# Fitting a minibinder to a clostridial PRD domain

The surface covered by this binder was a mostly helical face of a PRD domain protein from Clostridia, with hydrophobic patches, a pair of histidines and an acidic rim. The binder had 63 residues and three helices.

Target: MDINNRIKILYDGGVIDGKVRDLALKTAAWLSQMGINVEDEKGNMFITHLAMSFQRIKDGNTVEALEDFIIDELQNNKNYPKAQDFIDFIEKEGKIKLPESEKGYILLHICSLMEKEC

Starting binder: INMDLTREEAKEILKKLNPEERLEFSFALSIHLDAKELERLYGGNKGVRELIDEMFEFAFSVQ

Folding the sequences together gives this model.
């Protein structure tokens, strides 16, 4: 199942709205443009997580933050600077401010995804 | 590793892993939690059910 179909299913099922759908598609395109493969199974899971996270934020819902020792360790990941660039893209493109708990999970996911690319 | 883990059980497992293993386990756990949320709210939707099943299979296979 490709990314476009995956996002369409989320949209058609009422999981995400049209603005979240559009942001998720733009985000997937940005990752591909940066040379990050999002068409494998891990990438598919990541894009689904992003879409759910974006909708959660828009709905005003929060998640529990990552454990501090995970966050501290993540800040030392070799891909962390590029992961932060990805965060900056999301906030600029979506005109949103990511809550710290959501940001932590997104950074975790993208660092994990980038680890396989490197 | 059973995806019925409590937050405290997951924390204890994470402490025993190395940094790369913690990153991969945390990724899988996050996807598992996403799948459970989709199942709770949207499990009756046939298209979403297909995604839910894929996400559970992914989370169980990673590690």
């Amino acid at each position: 199942m490709d990314i476009n179909n995956r996002i369409k299913i989320l949209y058609d099922g009422g999981v995400i709205d049209g603005k979240v759908r559009d942001l998720a598609l733009k985000t997937a395109a940005w990752l591909s443009q940066m040379g990050i493969n999002v068409e494998d199974e891990k990438g598919n899971m990541f894009i689904t997580h992003l879409a759910m996270s974006f909708q959660r934020i828009k709905d005003g819902n929060t998640v529990e933050a990552l454990e501090d020792f995970i966050i501290d360790e993540l800040q030392n990941n070799k891909n962390y600077p590029k992961a932060q660039d990805f965060i900056d893209f999301i906030e600029k493109e979506g005109k949103i401010k990511l809550p710290e708990s959501e940001k932590g999970y997104i950074l975790l996911h993208i660092c994990s995804l980038m680890e396989k690319e490197c | 590793i059973n995806m019925d883990l409590t937050r405290e059980e997951a924390k204890e497992i994470l402490k025993k892993l190395n940094p790369e293993e913690r990153l991969e386990f945390s990724f899988a756990l996050s996807i598992h939690l996403d799948a459970k949320e989709l199942e709770r709210l949207y499990g009756g939707n046939k298209g979403v059910r297909e995604l839910i099943d894929e996400m559970f299979e992914f989370a169980f296979s990673v590690q």

Nothing was measured in a lab; the structures and the effect of every mutant were computed. Each mutant was built on, and compared with, the current lead, initially the starting binder. All edited positions belonged to the binder.

## The central helix and its surroundings

We began with F27Y/V48L. Phe27 lay against target Lys42, Met45, His109 and Ser112, while Val48 grazed target Ile9, Gly13 and Val15. The predicted outcome was a wash. Tyr27 hydrogen-bonded to the target's Lys42 backbone but left Met45, and Leu48 filled out its patch as binder Leu51 lost contacts. Gains and losses may have cancelled.

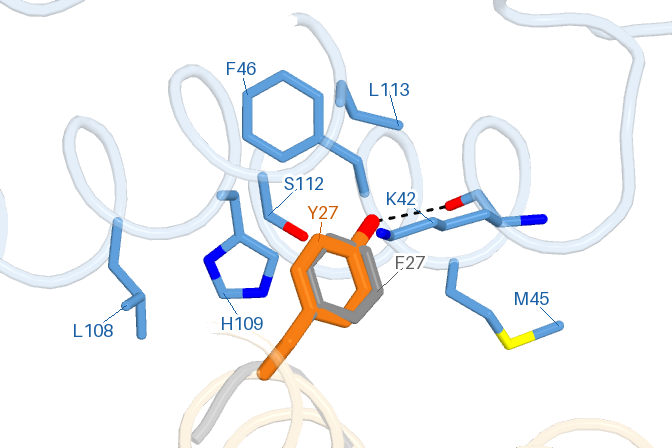
F27Y near target Lys42, Met45 and His109, with the old side chain gray, the new one orange and target residues blue. In every panel, a dashed line is a polar contact in that particular model; the text goes by what most predictions agree on, which may be fewer bonds.

Next came R22E/E24Q. Arg22 touched target Phe69 and Ile70 and formed a salt bridge with Glu73; Glu24 paired with target Lys42 and hydrogen-bonded to Ser112. No net effect on binding was predicted. Glu22 still touched Phe69, despite facing Glu73's like charge, and Gln24 hydrogen-bonded to Lys42. Neither salt bridge seemed essential.

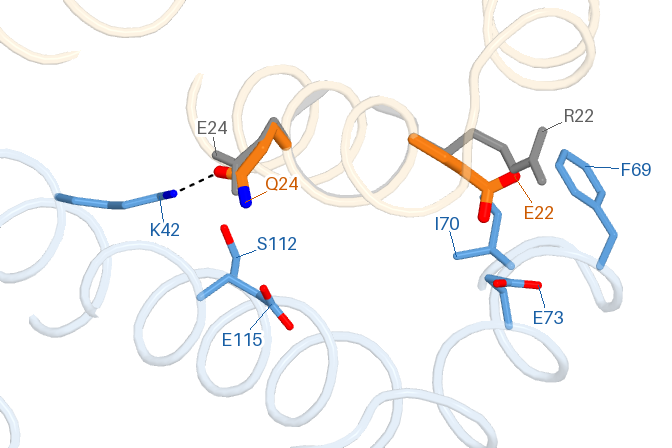
R22E/E24Q near target Lys42, Phe69 and Glu73.

In S30W/N45Q, the original serine hydrogen-bonded to target His49 and His109 beside Tyr105, and the asparagine brushed target Gly13. The computed verdict was detrimental. Trp30 touched all three rings but made neither hydrogen bond, while Gln45 bonded to the Gly13 backbone. Bulk in a small polar site was a plausible cause.

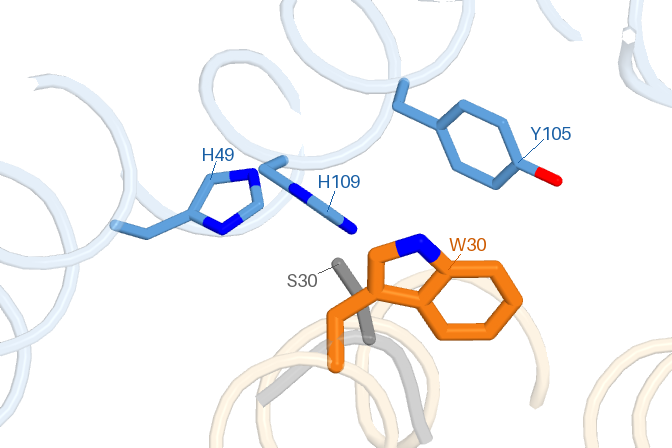
S30W among target His49, Tyr105 and His109.

## The patch around target Ile9 and Val15

V48F/L51D changed the lightly engaged Val48 and its neighbour Leu51, which rested on target Met1, Arg6, Ile9 and Leu10. The complex was predicted to be looser than the current lead's. Phe48 spread across the patch, but Asp51 kept only a salt bridge to Arg6. That pairing probably could not replace the hydrophobic contact.

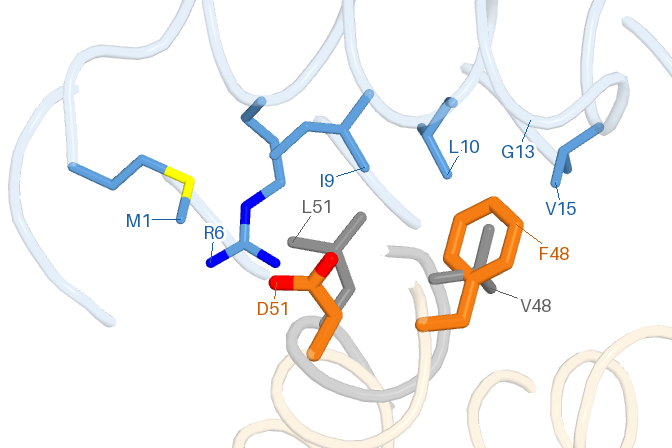
V48F/L51D near target Arg6, Ile9, Leu10 and Val15.

L41K/L51I altered the same Leu51, along with Leu41, which had no lasting contact with the target. This complex was expected to form more readily, and the mutant became the current lead. Ile51 kept the leucine's partners, Lys41 stayed clear, and binder Val48 settled against target Val15. A subtly better fit was possible, but neither edit could be credited alone.

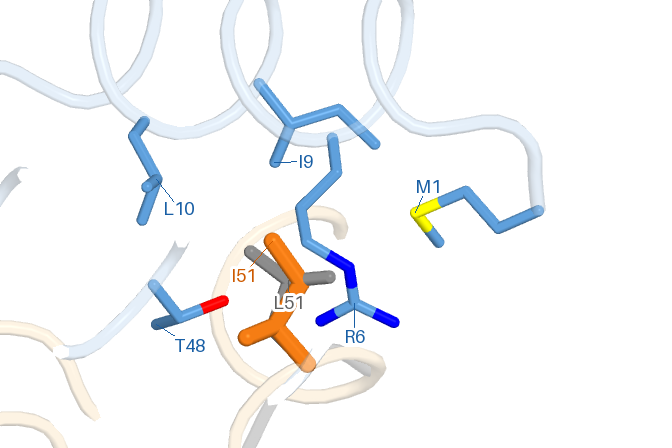
L51I against target Met1, Arg6, Ile9 and Leu10.

Then came Y42H/G47E. Tyr42 covered target Gly14 and Val15 and hydrogen-bonded to the Gly14 backbone; Gly47 skimmed target Ile9. The modelled interaction was neither stronger nor weaker. His42 retained only Val15, while Glu47 leaned on Ile9 and binder Asp34 paired with target Arg56, perhaps compensating.

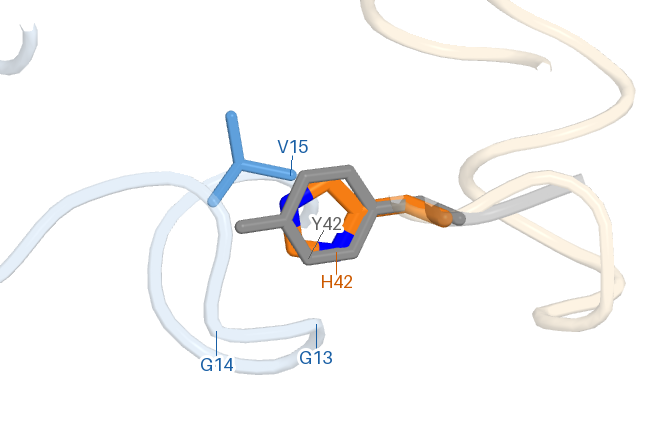
Y42H beside target Gly13, Gly14 and Val15.

Y42H/E57A combined the same tyrosine edit with one at Glu57, which lay away from the target. Against the current lead, the prediction was a draw. His42 again held only Val15, and Ala57 added no contact, suggesting that the bond to Gly14 was dispensable even without Glu47.

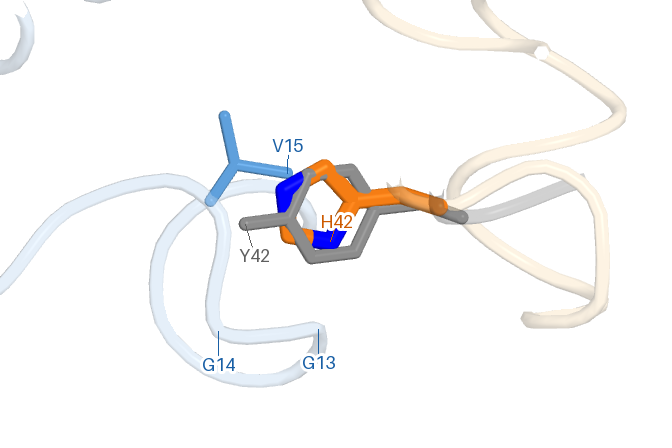
Y42H, from the Y42H/E57A mutant, near target Gly14 and Val15.

## Along the second helix

R22N/I31D replaced the arginine touching target Ile70 and Glu73 and the isoleucine resting on target Met45. What followed was a large predicted impairment. Asn22 scarcely reached target Phe69, Asp31 sat against Met45, and binder Arg7 lost its salt bridge to target Glu67. Since an earlier mutant had tolerated losing Arg22, burying a charge against methionine was the likelier culprit, though the shorter Asn22 may have contributed.

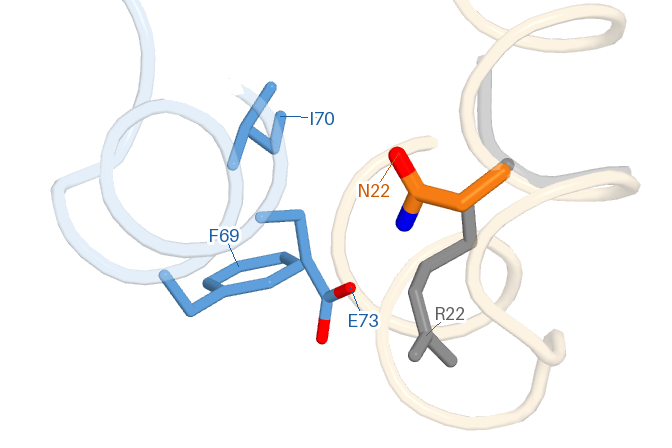
R22N near target Phe69, Ile70 and Glu73.

In S30K/L38F, Ser30 had been touching target Tyr105 and bonding to His109, and Leu38 had spanned target Val15 and Met52. The prediction was unfavorable. Lys30 lost the hydrogen bond and approached the positive target Arg56, while Phe38 kept only Met52. As with tryptophan, position 30 may have been overfilled, now with repulsion added.

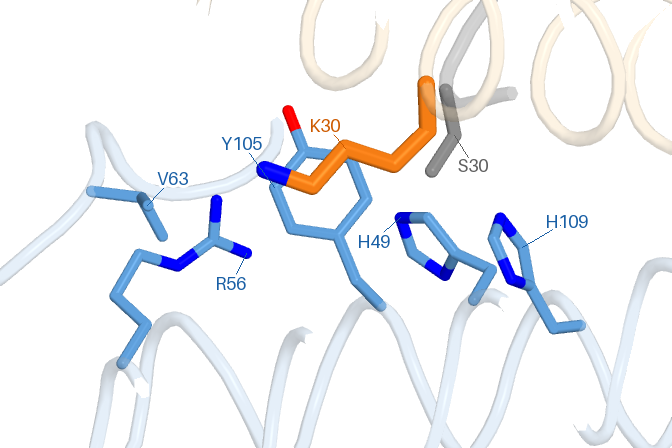
S30K near target His49, Arg56, Tyr105 and His109.

R22G/Y42K removed the arginine beside target Ile70 and Glu73 and the tyrosine over target Gly14 and Val15. The modelled complex was likely looser than the current lead's. Gly22 hardly met Ile70, and binder Lys42 kept the tyrosine's partners without its hydrogen bond. Glycine may have both emptied the site and destabilized the helix.

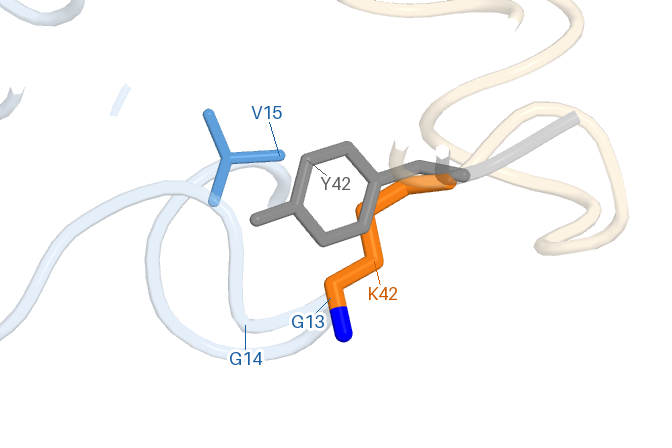
Y42K beside target Gly13, Gly14 and Val15.

## The flanks and the outer face

E24Q/F58A took on Glu24, partner of target Lys42 and Ser112, and Phe58, which covered target Glu41, Lys42 and Met45. The complex was expected to form less readily. Gln24 turned to target Glu115, Ala58 no longer reached Lys42, and binder Phe27 left Met45. E24Q had been tolerated in another pairing, which cast suspicion on the missing ring.

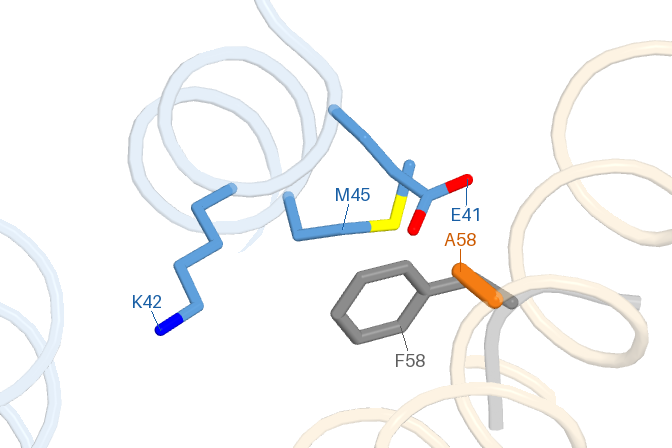
F58A beside target Glu41, Lys42 and Met45.

E24W/V48I changed that same glutamate and the valine touching target Val15. Relative to the current lead, the predicted interaction was weaker. Trp24 lay against target Lys42 without polar bonds, Ile48 added target Gly13, and binder Leu23 and Phe27 each lost contact. Leucine had been tolerated at 48, so the bulky tryptophan seemed the likelier disturbance.

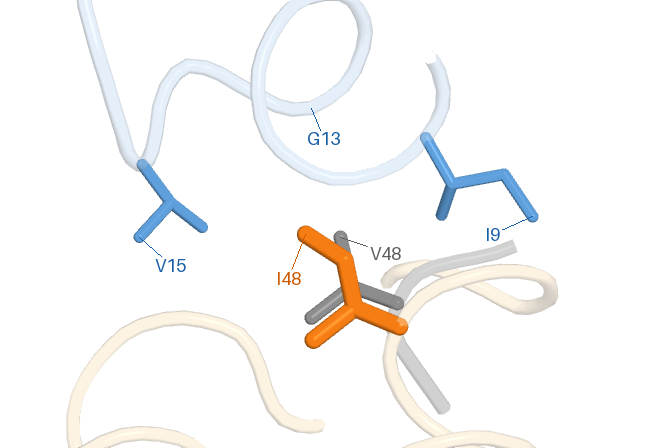
V48I near target Ile9, Gly13 and Val15.

In R7N/L38Y, Arg7 had formed salt bridges with target Glu64 and Glu67 and bonded to the Ala65 backbone, while Leu38 lay between target Val15 and Met52. The computed outcome was a loss. Asn7 only brushed Glu64; Tyr38 reached target Leu10, but binder Tyr42 came off Gly14. Losing the arginine's network or crowding by the new ring could each explain it.

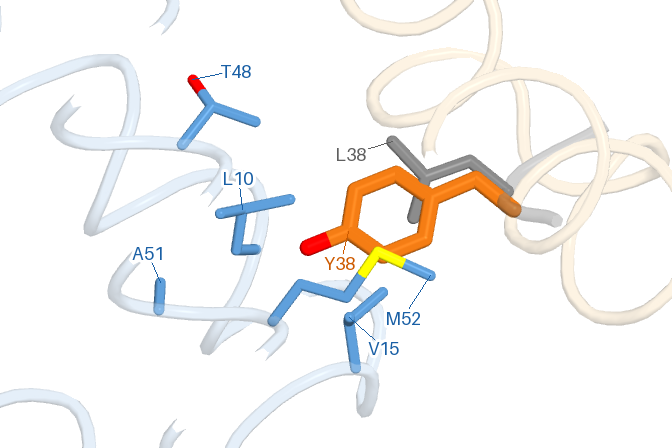
L38Y among target Leu10, Val15 and Met52.

I1G/L33Q changed two hydrophobic residues, neither in regular contact with the target. The predicted result was enhanced binding, and this mutant became the current lead. Neither new residue engaged the target, although binder Lys15 regained target Phe69. The contacts offered little explanation; removing exposed hydrophobic groups may have helped indirectly.

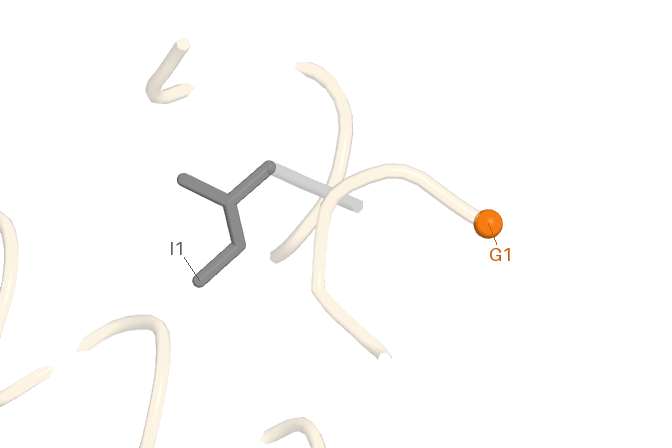
I1G, with the old binder laid onto the new pose and no target residue close enough to draw.

## The turn beside target Gly13

N45D/G47E altered Asn45 and Gly47, which just grazed target Gly13 and Ile9, respectively. The computed verdict was inconsequential. Asp45 remained marginal and Glu47 rested on Ile9, a contact probably too peripheral to matter.

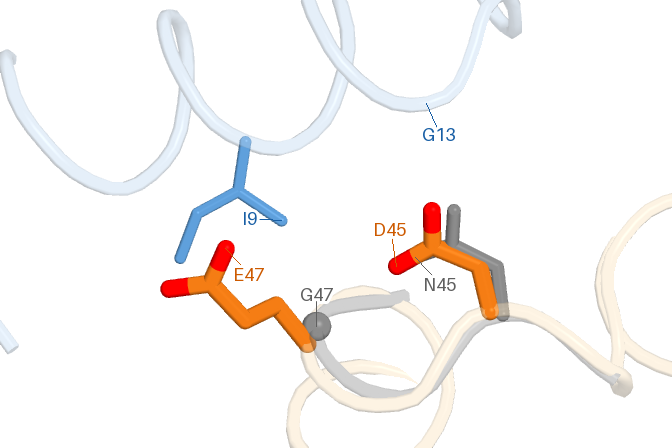
N45D/G47E near target Ile9 and Gly13.

N45D/K46E paired that asparagine edit with a charge reversal at Lys46, which made no persistent contact. The modelled complex was likely no different from the current lead's. Asp45 still skimmed target Gly13 and Glu46 stayed free, suggesting that charge mattered little here.

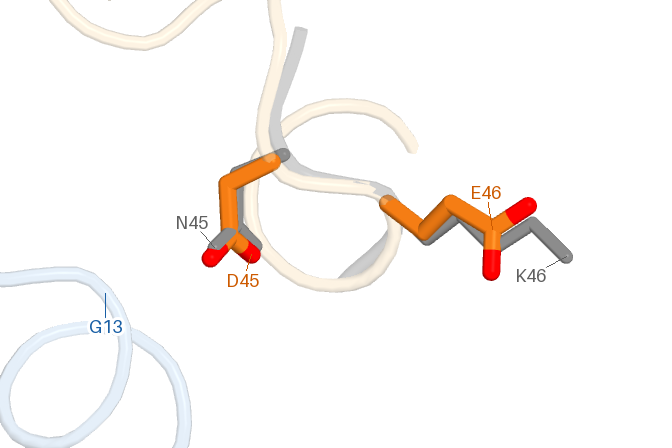
N45D/K46E near target Gly13.

Y42H/G47E returned on the current lead, where Tyr42 still held target Gly14 and Val15 and Gly47 lay just off target Ile9. The complex was expected to form about as readily. His42 again kept only Val15, Glu47 met Ile9, and binder Asp34 paired with target Arg56, apparently another even exchange.

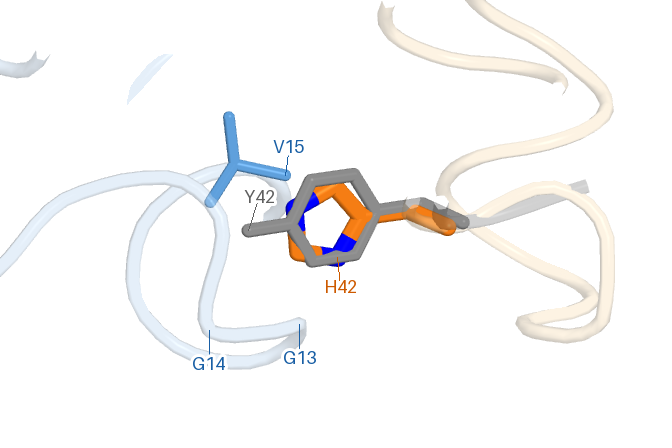
Y42H on the updated lead, beside target Gly13, Gly14 and Val15.

## What this surface wanted

The best design carried I1G/L33Q/L41K/L51I. Its modelled interface was confident, and it was predicted to bind far better than the starting binder, although only position 51 among these edits touched the target.

Best design: GNMDLTREEAKEILKKLNPEERLEFSFALSIHQDAKELERKYGGNKGVREIIDEMFEFAFSVQ

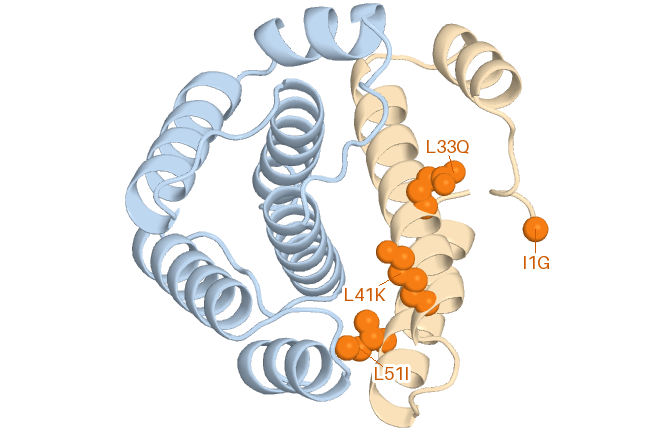
The final complex, with the target pale blue, the binder pale orange and the changed side chains as orange spheres.

Because the edits came in pairs, lessons about single positions remained inferences. The predictions favored hydrophobic cover of target Met45, supplied by binder Ile31, Met55, Phe58 and an aromatic residue at 27. They favored aliphatic side chains elsewhere: isoleucine at 51 against target Ile9 and Leu10, and leucine at 38 between target Val15 and Met52. Binder Leu14 and Leu23, never edited, covered the patches around target Phe69 and Leu108.

Among polar positions, the predictions favored a small hydrogen-bonding serine at 30 beside target His109, and arginine at 7 facing target Glu64 and Glu67. Position 22 seemed to need reach more than a particular charge, while the turn at 45 to 47 tolerated acidic residues.

The changes to avoid, by these predictions, were aspartate at hydrophobic positions 31 and 51, bulk at 24, 30 or 38, and shortened side chains at 7, 22 or 58. Away from the interface, they favored shedding hydrophobic side chains while keeping the central contacts intact.